Researcher: Which surface of the target does this binder cover?

Modeller: The target is the LPS-assembly lipoprotein from Hyphomicrobiales. The binder's two helices lie across its strands and a neighboring helix, also reaching a loop and the N-terminal region. The structures are models, and every verdict on binding is a prediction drawn from them, not a measurement.

Researcher: The target sequence is: MSSFELRRISRIALAATALAGAAFTLQACQVQPLYYQNTSTLAPETSTREQLASVAIKPVGDRIALELRNELIFMFSGGAGEPSNPEYTMDLKVKTEAGRALRDGLLNGIVSRRILATAVYTITLTSTGEEIYKGTRKVTTFYDQNTQEFANNRAKRDAEDRAAQQLAEIIRADTASVLNRRQARS

The 65-residue minibinder starts as: SKLRQEAREAIKQFLKEAQELIEYIIKDTKGLSPQDQQKLIQIAQKQQQKEFQDLIQIILQKMSQ

This is the structural model for those sequences.
Amino acid sequence: MSSFELRRISRIALAATALAGAAFTLQACQVQPLYYQNTSTLAPETSTREQLASVAIKPVGDRIALELRNELIFMFSGGAGEPSNPEYTMDLKVKTEAGRALRDGLLNGIVSRRILATAVYTITLTSTGEEIYKGTRKVTTFYDQNTQEFANNRAKRDAEDRAAQQLAEIIRADTASVLNRRQARS
Amino acid sequence: SKLRQEAREAIKQFLKEAQELIEYIIKDTKGLSPQDQQKLIQIAQKQQQKEFQDLIQIILQKMSQ
Repeated sequence: MSSFELRRISRIALAATALAGAAFTLQACQVQPLYYQNTSTLAPETSTREQLASVAIKPVGDRIALELRNELIFMFSGGAGEPSNPEYTMDLKVKTEAGRALRDGLLNGIVSRRILATAVYTITLTSTGEEIYKGTRKVTTFYDQNTQEFANNRAKRDAEDRAAQQLAEIIRADTASVLNRRQARS
Repeated sequence: SKLRQEAREAIKQFLKEAQELIEYIIKDTKGLSPQDQQKLIQIAQKQQQKEFQDLIQIILQKMSQ
């Protein structure tokens, strides 16, 4: 093993991580809320939770979309299941794109793969069909591929499940913010 | 080396895609409260940091054999 090359690559990786972190922080500053709103002006968590629990999610047809739907149902209702009389309805569509994490891709007999999962969701008012919000979110996950097909299928499935869980977290936050805004307008 | 060049290209592409997603989120969330918009951006940035760390670990593993 060449510890010299690992040390040099570690320095480059640390520098790239620091630069990426700084870039992300600068983007957040563009939307930094002003300090004059330092009281609890956000919707109460109880009210937000009740609003999320009022969302039903349409049936879906493929495995990754089903995993995303199940994660969202849990996050929206806290395990109580979907509402019987939902105020809002969500439509989900998910697609995945698989590829190599590195362009050449193959070193040491193992190929590192990348899954890009894209979810498109629409929130509508159930009573009228009015579209309230439509969003697109993307998540990247990785897995290793070798020569054993069963292990490869399991690794890919695990990466898809991780992507679905990560998409669910983001979409839950989107939905909470969208519904909170509607409440503030009323 | 080839691997080093590929690692640099993968990092550059990741950072470009990460920036594009943040710009999309900023545009998509303009109608939300500033606090809610900030929460969505922070969640996305935290996720991107995890994805970046995963990419870096892949690169380091390949470099170490």

The first trial is L40Q. In the binder's second helix, L40 rests against target A173 and D174. What happens?

Modeller: It ranks far worse, so the starting design remains the current lead. The variant cannot be placed reliably on the target, leaving no contacts to interpret. A polar amide may be a poor substitute for a hydrocarbon side chain against this target helix.

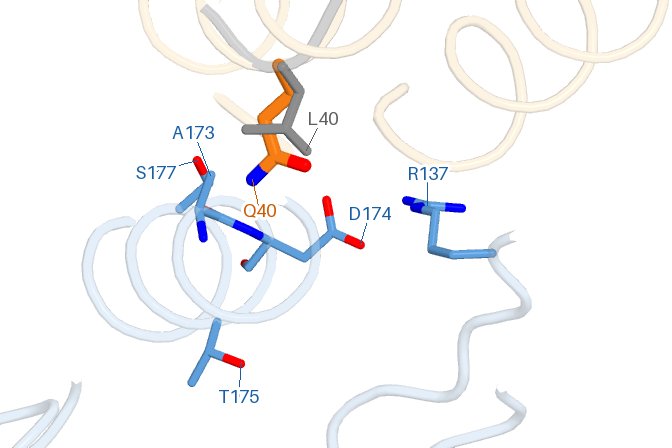
L40Q is laid onto the earlier pose near target A173 and D174, with the old side chain gray, the new one orange and target residues blue. Only one of the repeated predictions is pictured each time, with dashes for its possible hydrogen bonds; the text counts only contacts that most of the models share.

Researcher: What about L21N? In the first helix, L21 only grazes target K138.

Modeller: This is a far better predicted binder and becomes the current lead. N21 lies against K138 and hydrogen-bonds to its backbone. Binder E20 gains a salt bridge to K138 and binder I25 meets target R137, while contacts with target V31 and P33 disappear. The amide probably satisfies an exposed backbone group on the strand, which leucine's side chain cannot do.

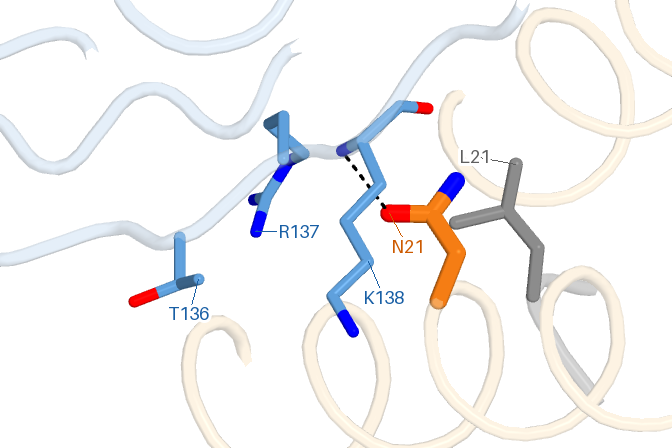
L21N is shown beside target T136, R137 and K138.

Researcher: Next is L40I+E51N. L40 touches target A173 and D174. E51, also in the second helix, touches target V139 and T140 and hydrogen-bonds to the T140 backbone.

Modeller: The pair is favored by the calculation and joins N21 in the current lead. I40 adds contact with target I170. N51 keeps the backbone bond and adds a hydrogen bond to target Q166, while binder F14 and E17 gain contacts at T140. Fuller packing or a neutral amide linking strand and helix could explain the gain, but this trial cannot separate them.

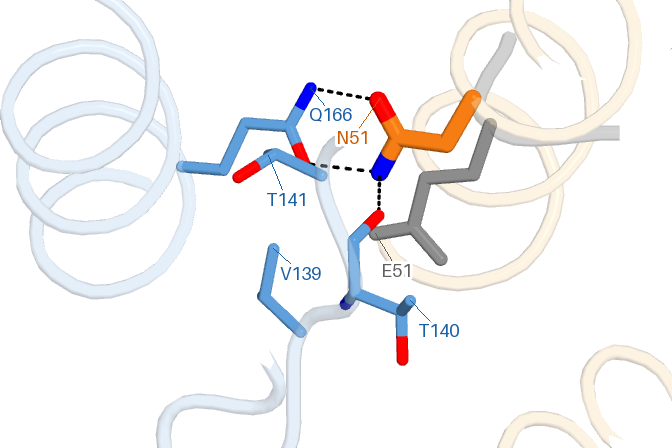
E51N is shown with target V139, T140, T141 and Q166.

Researcher: How does E6D+Q47D fare? In the first helix, E6 touches target loop residues R103 and D104, bonding to the D104 backbone despite their like charges. In the second, Q47 hydrogen-bonds to target Q166 and E169.

Modeller: It ranks about the same, and the current lead stays. D6 keeps the backbone bond and forms a salt bridge with R103, while D47 puts negative charge near E169. The attraction and repulsion may offset each other.

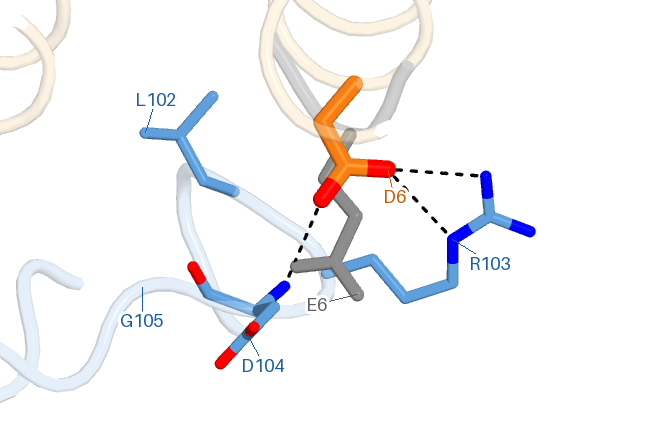
E6D appears beside target R103 and D104.

Researcher: And E9Y+L60A? First-helix E9 forms a salt bridge with target R103, and second-helix L60 just brushes target S10.

Modeller: The prediction hardly moves, and neither mutation is kept. Neither new residue holds a steady target contact, which suggests that the old contacts contribute little.

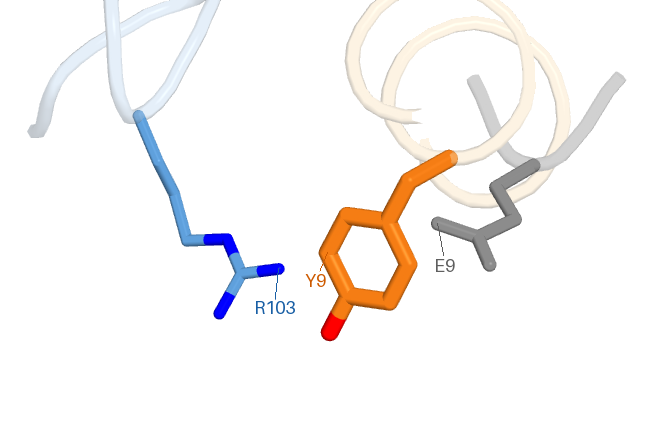
E9Y is shown with target R103.

Researcher: Q47Y replaces the glutamine that bonds to target E169 and the Q166 backbone. What follows?

Modeller: It comes out level with the current lead and is set aside. Y47 lies against both residues and hydrogen-bonds to target Q165. The ring seems to trade one adequate set of contacts for another.

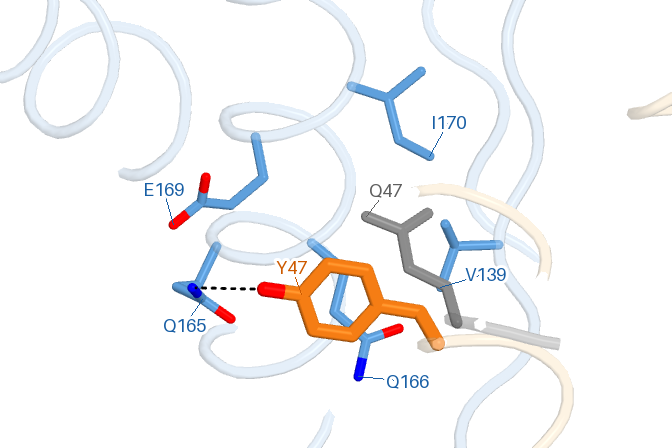
Q47Y is shown near target Q165, Q166 and E169.

Researcher: Consider E6K+D28N. E6 contacts target R103 and D104. D28, late in the first helix, touches target G135, hydrogen-bonds with target Y133 and T136, and forms a salt bridge with target R137.

Modeller: The variant underperforms in silico and is dropped. K6 has no steady contact, while N28 hydrogen-bonds to Y133 and R137 without the charge pairing. The pose shifts, and binder K2 and E9 lose their salt bridges to the target loop. Repulsion between K6 and R103 could contribute, as could neutralizing D28, but neither is isolated.

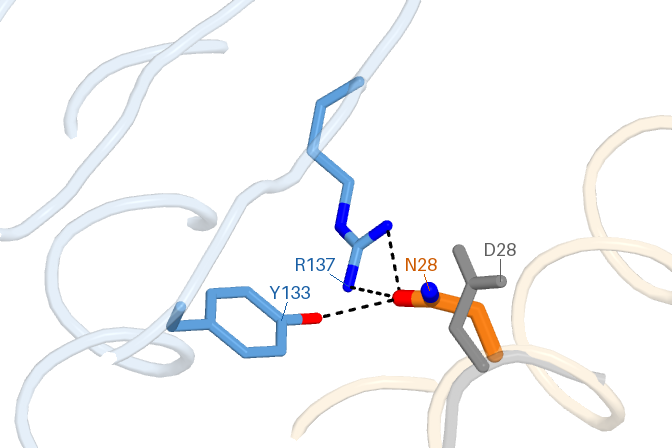
D28N is shown with target Y133 and R137, the old binder laid onto the new pose.

Researcher: What does I40V do? I40 sits against target I170, A173 and D174.

Modeller: The ranking is essentially unchanged, and I40 stays. V40 retains only the A173 contact. Set beside the glutamine result, this suggests that nonpolar character matters more here than size.

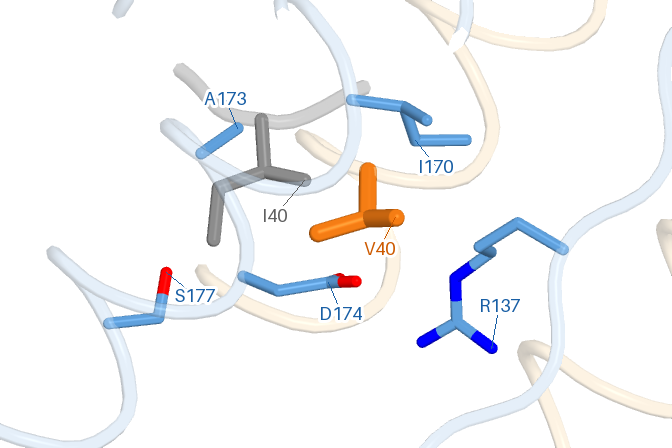
I40V appears with target I170, A173 and D174.

Researcher: E9H changes the salt-bridge partner of target R103, this time alone. How does it compare?

Modeller: It roughly ties with the current lead and is not adopted. H9 makes no lasting target contact. As with tyrosine, the bridge looks dispensable, perhaps because water competes well for these charges.

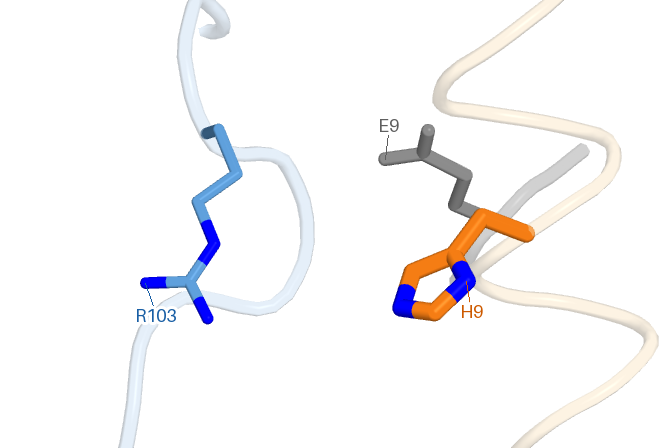
E9H is shown with target R103.

Researcher: Then E17D+D28S. First-helix E17 pairs with target R114, touches target L116 and hydrogen-bonds to target T140. D28 contacts the target strand from Y133 to R137.

Modeller: There is no clear predicted difference, so the current lead stands. D17 keeps L116 and switches its salt bridge to target K138. S28 hydrogen-bonds to Y133 and R137. These replacements may compensate, and a charge at binder position 28 does not appear essential.

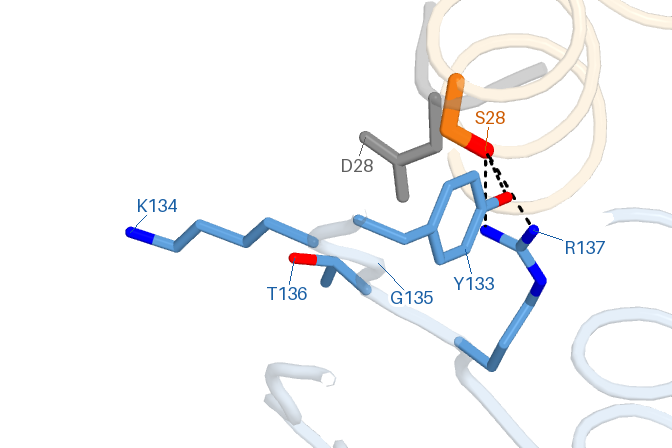
D28S is shown along target Y133 through R137.

Researcher: What about I58Y? In the second helix, I58 nestles against target S112 and F142.

Modeller: The calculation has no real preference, and I58 remains. Y58 touches target F142, Y143 and D144, while binder K2 and E6 lose bonds to target D104. There seems to be room for a ring, without a net benefit.

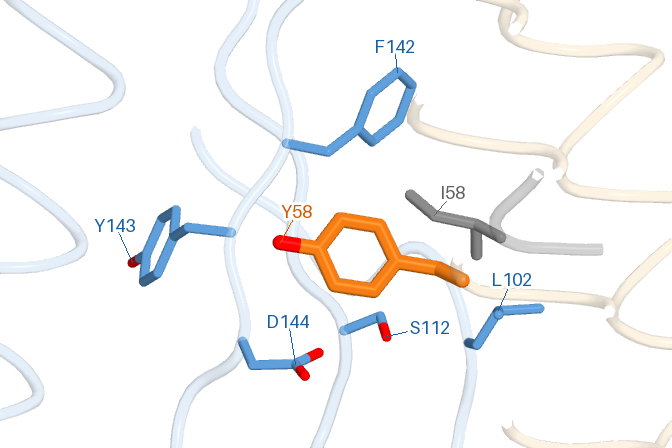
I58Y appears near target S112, F142, Y143 and D144.

Researcher: Now N21R+D28G. N21 bonds to the target K138 backbone, and D28 engages target Y133, G135, T136 and R137.

Modeller: This pair is disfavored by the calculation and is not carried forward. R21 keeps the backbone bond and touches target V139, but G28 retains only its own backbone bond to Y133. The pose shifts and bonds to target D104 are lost. Glycine removes side-chain bonding and may loosen the helix, though arginine's bulk could also be responsible.

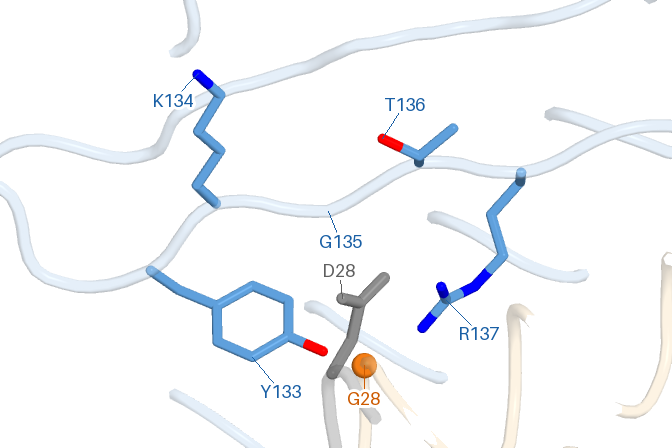
D28G is shown along target Y133 through R137.

Researcher: L32I lies in the loop between the binder's helices, where L32 touches target S177, V178 and R181. What is the outcome?

Modeller: Predicted binding is much the same, so L32 stays. I32 keeps S177 and V178 but loses R181. Either branched hydrocarbon apparently covers this patch adequately.

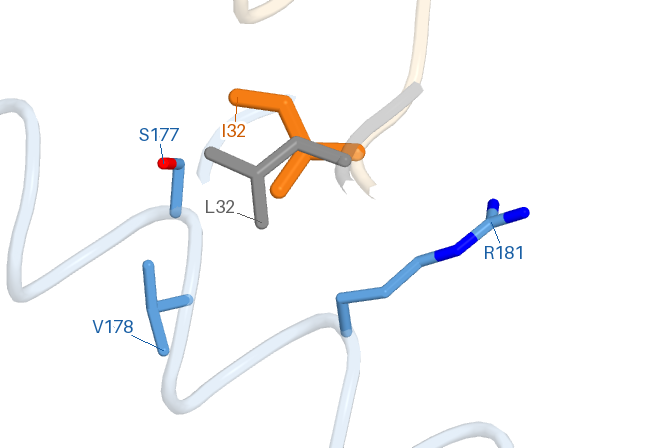
L32I is shown with target S177, V178 and R181.

Researcher: How about I25V+L60D? First-helix I25 leans on target R137, and L60 has only a glancing contact with target S10.

Modeller: The result is on a par with the current lead, which is retained. V25 still meets R137, and D60 still skims S10. Valine probably reaches far enough, while position 60 seems too peripheral for its charge to matter.

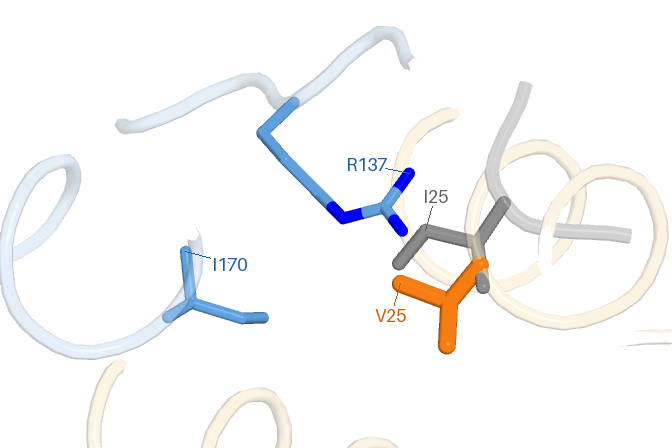
I25V appears with target R137 and I170.

Researcher: And I40L+K62R? I40 contacts target I170, A173 and D174. K62, late in the second helix, touches target L102 and L107 and bonds to the backbones of target G105 and I110.

Modeller: It ranks about equally, and neither mutation is kept. L40 covers the same residues as I40, while R62 keeps L102 and hydrogen-bonds to target S112. Restoring leucine at no evident cost hints that E51N drove the earlier paired gain, although K62R could mask a difference.

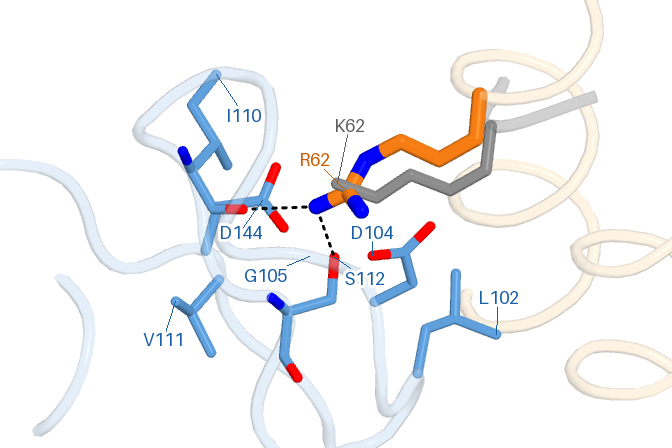
K62R is shown near target L102, G105, I110 and S112.

Researcher: Which design is best overall?

Modeller: The one carrying L21N+L40I+E51N, which ranks far better than the start and has a confidently predicted interface. Its sequence is: SKLRQEAREAIKQFLKEAQENIEYIIKDTKGLSPQDQQKIIQIAQKQQQKNFQDLIQIILQKMSQ

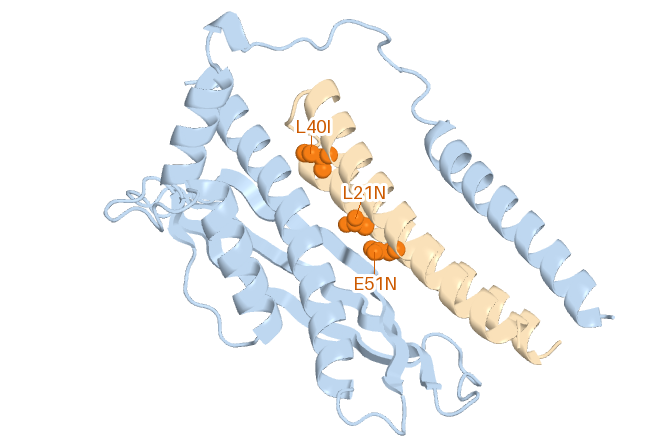
The whole final complex shows the target in pale blue and the binder in pale orange, with the side chains of L21N+L40I+E51N as orange spheres.

Researcher: What does this target want from a binder?

Modeller: The predictions favor polar side chains that hydrogen-bond to the backbone of the target strand around K138 and T140. Asparagine at binder position 21 has the clearest support, and asparagine at 51 has less direct support. At binder position 28, aspartate or serine can engage target Y133 and R137.

Against the target helix, the predictions favor a nonpolar residue at binder position 40, whether isoleucine, leucine or valine, with leucine or isoleucine at 32. Binder F14, L55 and I58 cover target F142, and an acidic residue at binder position 6 suits the loop near target R103. Binder positions 9, 47 and 60 tolerate varied replacements without gaining from them.

The clearest thing to avoid is glutamine at binder position 40. E6K+D28N and N21R+D28G also give poorer predicted binders, though in neither pair can the loss be assigned to a single mutation.